# A nanobody against a Helicobacter DUF493 protein

The starting design was a 120-residue nanobody, modelled against a DUF493 domain-containing protein from Helicobacter with all three CDRs in contact.

Target sequence: MQEIEGKPQIDYPTQWEYRIIGKDKKELEEIVKGIFPSSYTLKDGNTSHGGKFVSIVVSTEVASEEERNELFAKLKNHPHISMVL

Starting nanobody: QVQLQESGGGLVQPGGSLRLSCAASGLTSNDYLMSWYRQAPGKERELVATTSDDPSKTQYADSVKGRFTISRDNAKNTVSLQMNSLKPEDTAVYYCNLARIVGIDLVEYWGQGTQVTVSS

Backbone model:
Amino acid sequence: MQEIEGKPQIDYPTQWEYRIIGKDKKELEEIVKGIFPSSYTLKDGNTSHGGKFVSIVVSTEVASEEERNELFAKLKNHPHISMVL
Amino acid sequence: QVQLQESGGGLVQPGGSLRLSCAASGLTSNDYLMSWYRQAPGKERELVATTSDDPSKTQYADSVKGRFTISRDNAKNTVSLQMNSLKPEDTAVYYCNLARIVGIDLVEYWGQGTQVTVSS
């Protein structure tokens, strides 16, 4: 494995978490089901005051940096995901 | 600690304009949502507009589309709401809201609210 010198190494495969915000919990779950090809787990975050935004945390095993970044990009680019970290 | 300071409310005639502003302090990144909510007398608080660091994700309530514009200045951590073509139905207390993820939860911050009154 070769990385740019001076960066921390991440050994793959590894568990990775994505934190996402949207407007509807069921819709977020459906989006995740469509994006993540392998098994994943979900944790419910909270709902914002007034119930207009919800957060969930998706955890999955990623086999590579490429897969980790691809999943992030698919989430970030989805129009019904307000934010992903 | 994150703190929000609202300004720009007041009394205006129907058809007029106002610009609300909300300045946020205590932030270390741009990874947050900023929103305006409003609450009219006897009604539940409703979302008016929201935006993130990605302006393509800006959203408006149907009742204000085409009349209100939310904008965000990340260098100043300020969100503004330009309100044009104001109607008596827009009369409410307007609240600035900031939401970000800490750990697994949304953490929200609210301003004190600013009164907007549209009266003929």

Every structure and binding outcome here was computed, not measured. Residues are numbered sequentially along each chain, with no antibody numbering scheme, and swaps always refer to the binder.

CDR3 lay along the target's strands, with L106 against target I21, F53 and their neighbours. The binder's L33 in CDR1 shared that hydrophobic patch. From CDR2, K57 hydrogen-bonded to the backbone of target K76, H78 and I81, while framework Y37 and L47 rested on target K52.

## CDR3 and the hydrophobic patch

The first step was D53N+I104T+D105N. The binder's D53 had no steady contact, I104 touched target V57, and D105 touched target N46. The thing to know about this trio is that it was predicted to strengthen the interaction. N53 reached target M83, T104 stayed on V57, and N105 only grazed the target. Shedding negative charge may have helped, but no single swap could be credited. All three were kept.

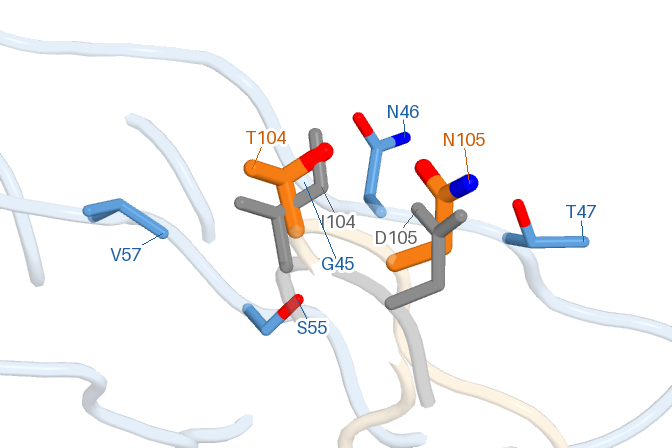
I104T+D105N near target G45, N46, S55 and V57, with old side chains gray, new ones orange and target residues blue. The close-ups each come from a single predicted structure, whose polar contacts are dashed; the discussion ignores those that don't recur across predictions.

A99L enlarged a CDR3 alanine that had no lasting contact. Predicted binding moved upward. The leucine settled against target S48 and F53, probably filling space that a methyl group could not reach. It was carried forward.

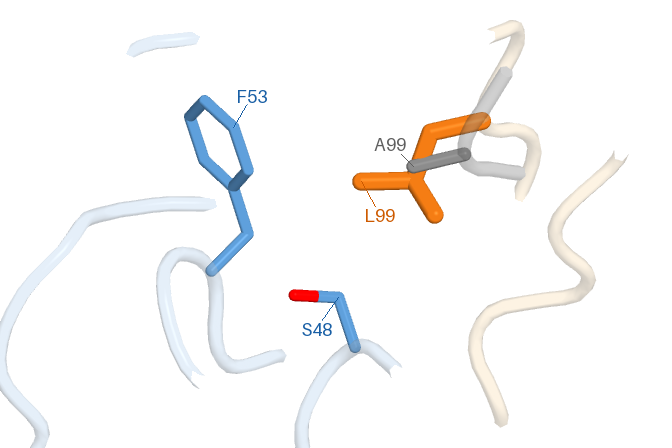
A99L beside target S48 and F53.

Next came Y32H+L33F+L99W. The binder's Y32 had brushed target M83, while L33 and L99 both leaned on target F53. This set was expected to weaken binding greatly. No reliable placement emerged, so crowding by the larger rings was only a guess. It was dropped.

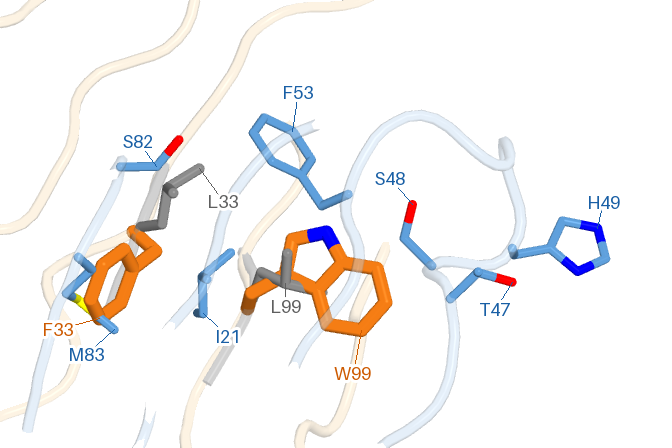
L33F+L99W laid onto the earlier pose, near target I21, S48, F53 and M83.

L106S replaced the leucine nestled among target I21, T47, S48, F53, V54 and S55. The point to remember is that it was predicted to weaken the interaction severely. Serine barely reached the target, and the binder's T104 lost its backbone hydrogen bond to target S55. The leucine, which probably anchored the loop, stayed.

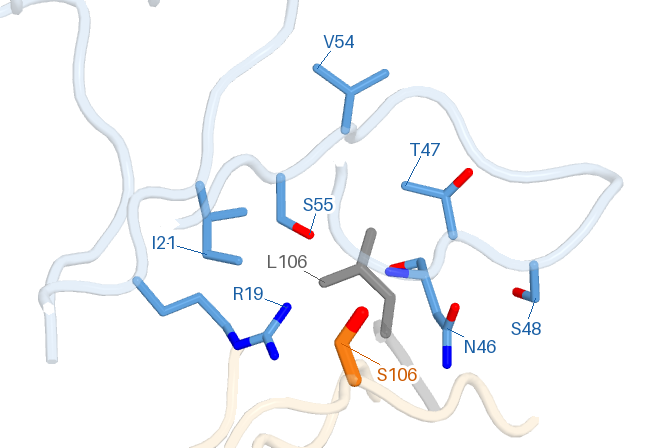
L106S among target I21, N46, S48, V54 and S55.

L33S+S35A+I101L changed L33 and S35, which met target F53 firmly and faintly respectively, and I101, which lay on target R19 and I21. Computed binding fell steeply. With no dependable pose, lost hydrophobic contact was a plausible but untested explanation. None was kept.

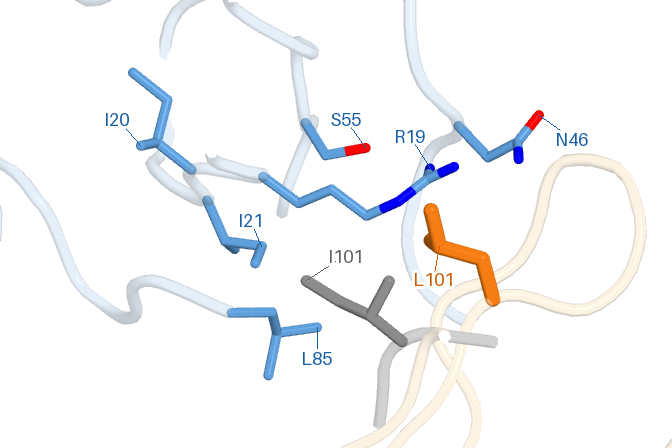
I101L near target R19, I21 and L85.

## The CDR loops and their polar surroundings

Q59D altered a CDR2 glutamine that hydrogen-bonded to target K23. It was expected to improve binding. Aspartate formed a salt bridge with the same lysine, so charge pairing was the likely benefit. D59 joined the best design so far.

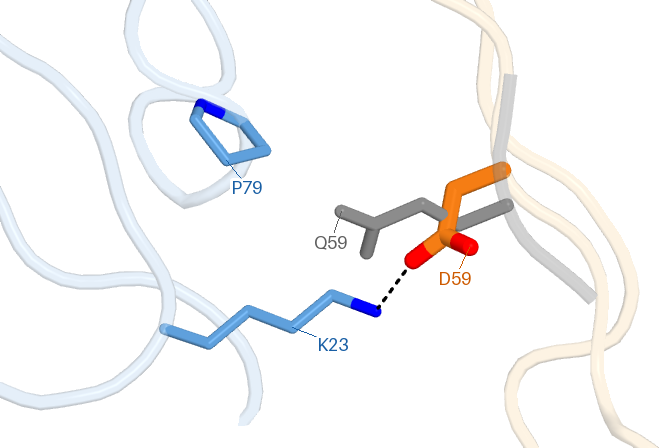
Q59D near target K23 and P79.

In S35R+L99Q+I101M, the outgoing serine had skimmed target F53, the leucine had touched target S48 and F53, and the isoleucine target R19 and I21. What matters is that the set was predicted to weaken the interaction sharply. The model could not place it confidently. Charged and polar groups may have suited the hydrophobic patch poorly, and the set was discarded.

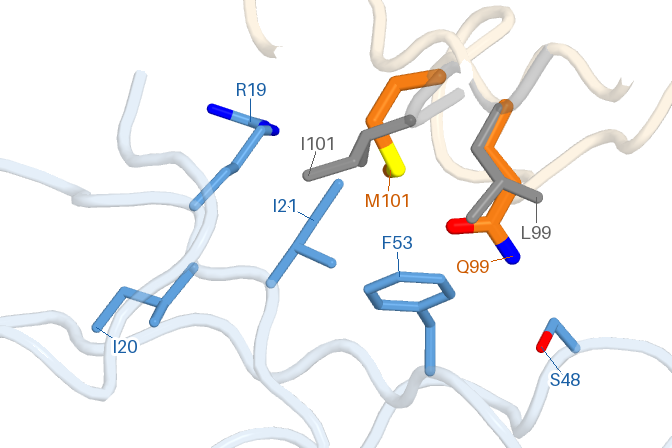
L99Q+I101M laid onto the earlier pose, near target R19, I21, S48 and F53.

T28S trimmed a CDR1 residue with no steady target contact. Predicted binding stayed about level. Serine made no steady contact either, which likely explained the indifference, and T28 remained.

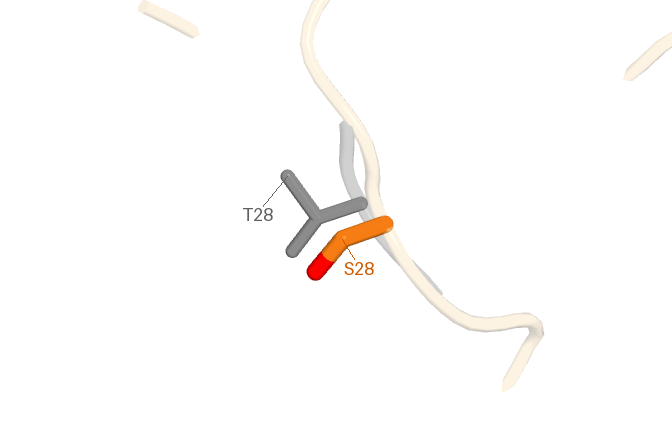
T28S, with no target residue close enough to draw.

P55G+T104S paired a CDR2 proline that lacked steady contact with the threonine that touched target K43 and V57. The pair was expected to improve binding. S104 left V57 but kept K43 and a backbone hydrogen bond to target S55, and added a hydrogen bond to the backbone of target D44. The binder's L33 also regained target I21. The new bond may have helped, although G55, still out of contact, could have acted through loop flexibility. Both were kept.

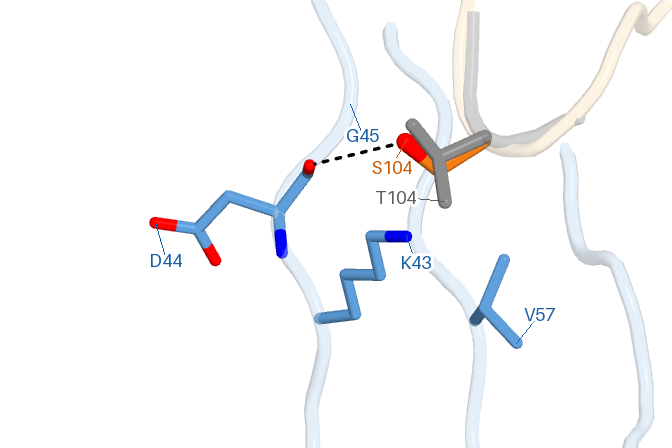
T104S beside target K43, D44, G45 and V57.

## CDR1 against the target's F53

L33Y replaced a leucine now touching target I21, F53, S82 and M83. The thing to note is that it was predicted to weaken the interaction greatly. Tyrosine lost I21, and the binder's K57 lost its packing on target S82. The longer, rigid side chain probably fitted this spot poorly, so leucine was retained.

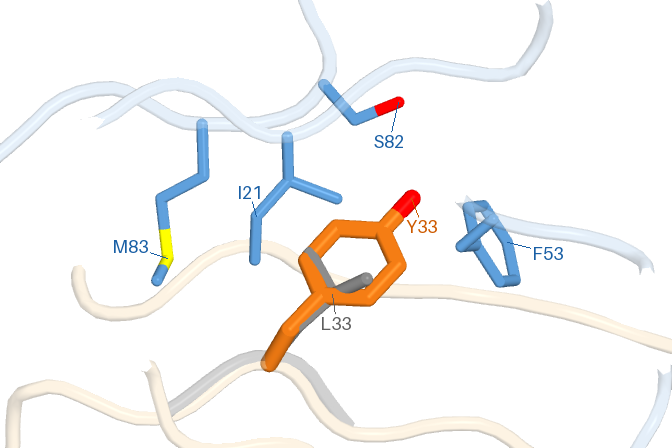
L33Y among target I21, F53, S82 and M83.

D31H+L33W+K57N changed that leucine again, along with D31, which touched target L85, and K57, which bonded to the target backbone at K76, H78 and I81. Modelled binding dropped a long way. No trustworthy pose resulted; either tryptophan's bulk or the loss of lysine's reach could have been responsible. The set was abandoned.

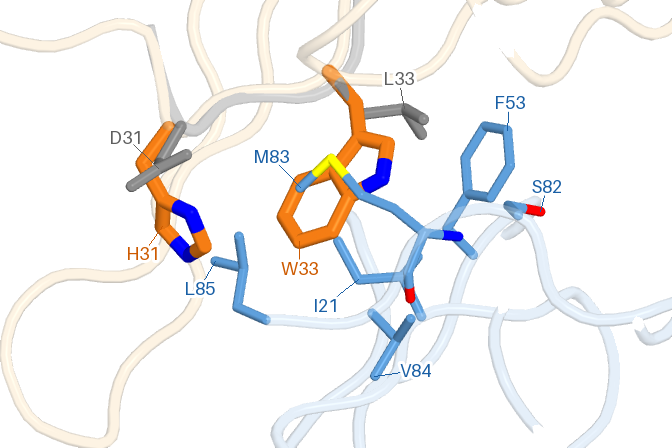
D31H+L33W laid onto the earlier pose, near target I21, F53, M83 and L85.

## The tip of CDR3

S104I+N105P replaced residues that hydrogen-bonded to the target backbone, S104 at D44 and S55, and N105 at N46. The pair was expected to weaken binding. I104 touched only target V57, P105 made slight contact, and L106 slipped off target F53. Neither new side chain could hydrogen-bond, and proline may have distorted the loop. Neither was kept.

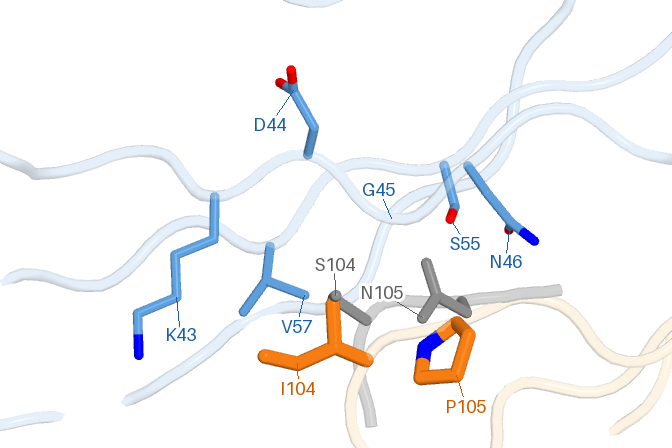
S104I+N105P along target K43, D44, G45, N46 and V57.

S35Y+I101F+S104D changed the light touch of S35 on target F53, the packing of I101 on target R19 and I21, and the bond from S104 to target D44. The lesson is that it was predicted to weaken the interaction. Yet both rings found packing, and D104 formed salt bridges with target R19 and K43. Its nearness to the like-charged target E17, and the lost bonds to target D44 and N46, may have outweighed those gains. The set was dropped.

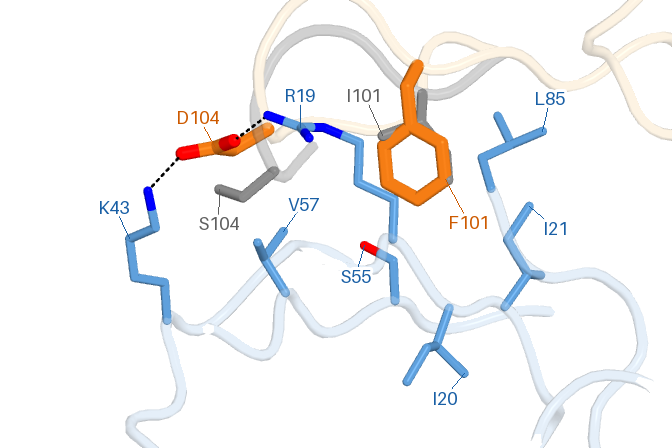
I101F+S104D near target R19, I21, K43, V57 and L85.

N53D+S104I restored two starting residues, replacing the asparagine on target M83 and the serine bonded to target D44. Predicted binding went down. D53 still touched M83, while I104 lay on target G45 and V57 without the D44 bond. This fitted a preference for a small polar residue at 104, though the restored charge might also have mattered. N53 and S104 stayed.

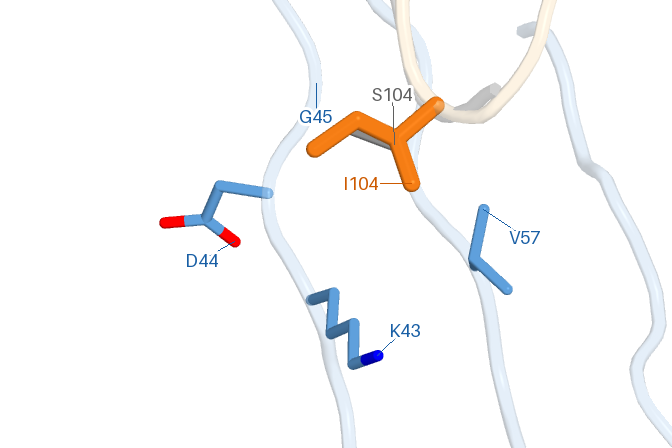
S104I beside target K43, D44, G45 and V57.

## The rim of the interface

D31F+G103W changed the aspartate on target L85 and the glycine whose backbone bonded to target R19. The pair was expected to weaken binding markedly. Both contacts survived, but the binder's L33, S52 and K57 lost packing on target I21, M83 and S82 respectively. The rings may have nudged the binder aside, though the contacts did not show how. Both were rejected.

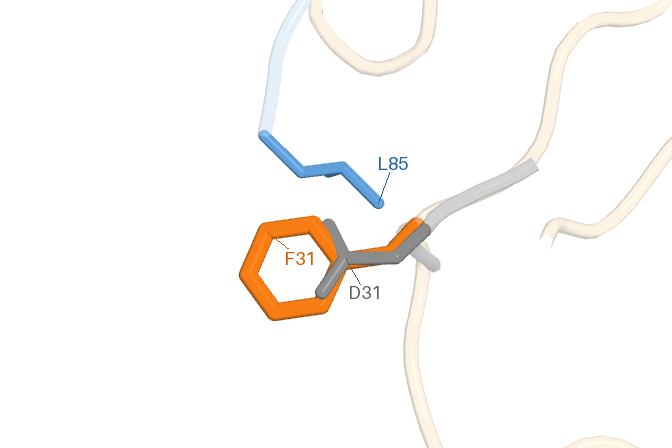
D31F beside target L85.

D59E lengthened the acid paired with target K23. The thing to know here is that it was predicted to leave the interaction about the same. Glutamate kept the salt bridge and added a hydrogen bond to target S82, suggesting that charge mattered more than length. D59 was retained.

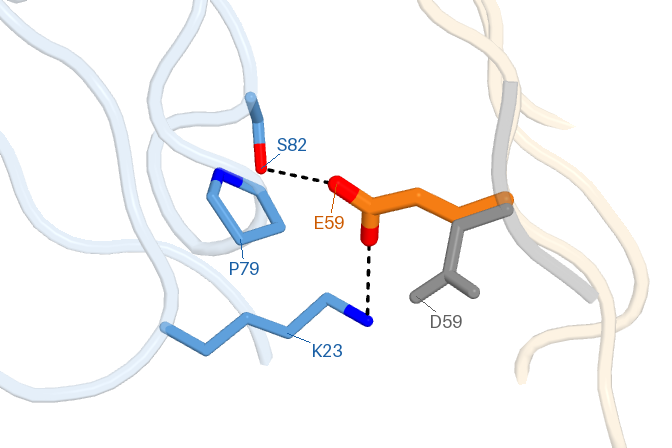
D59E near target K23, P79 and S82.

D54T+N105Y+E108Q changed the binder's salt bridge to target K76, its asparagine bond to target N46, and the glutamate lying on target S48 and H49. Computed binding declined sharply. T54 made no steady contact, Y105 packed without the hydrogen bond, and Q108 kept its bond to the H49 backbone but lost its packing there. The missing polar links were likely costs, though inseparable here. The set was not kept.

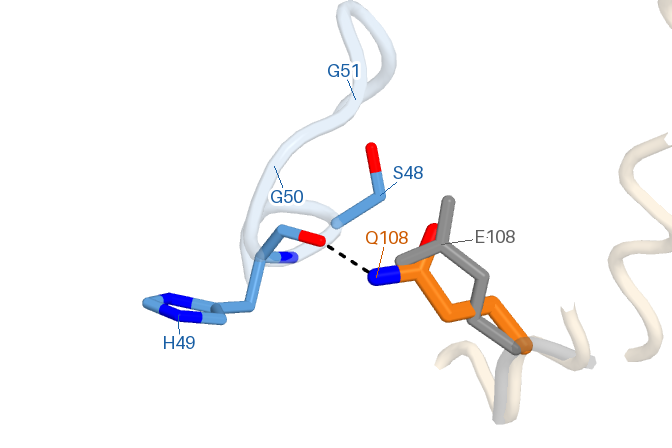
E108Q beside target S48, H49, G50 and G51.

## What this target wants from a binder

The best design overall carried D53N+P55G+Q59D+A99L+I104S+D105N. Its predicted binding was far better than the start's, and its interface was modelled with confidence.

Final nanobody: QVQLQESGGGLVQPGGSLRLSCAASGLTSNDYLMSWYRQAPGKERELVATTSNDGSKTDYADSVKGRFTISRDNAKNTVSLQMNSLKPEDTAVYYCNLLRIVGSNLVEYWGQGTQVTVSS

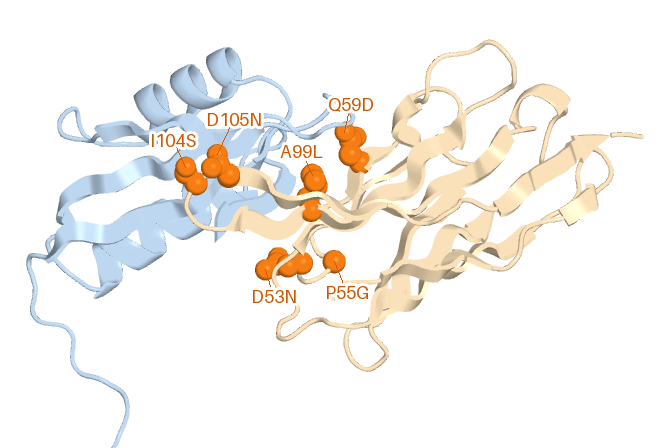
The final complex, with the target pale blue, the binder pale orange and side chains that differ from the start as orange spheres.

The predictions favor leucines at binder positions 33, 99 and 106, covering the patch around target I21 and F53, each supported by a single swap. I101 extended that cover, though it was only changed in combinations.

Around this core, they favor an acid at binder position 59 to meet target K23. Evidence from combined swaps also points to a small polar residue at 104, asparagines at 53 and 105, and keeping D54 for target K76, K57 for the nearby target backbone, and E108 against target H49.

The predictions argue against shrinking L106 to serine or placing an aromatic ring at binder position 33 and, less directly, against loading the other contact positions with bulky rings. Added contacts, even salt bridges, did not improve predicted binding when the existing packing and backbone bonds gave way.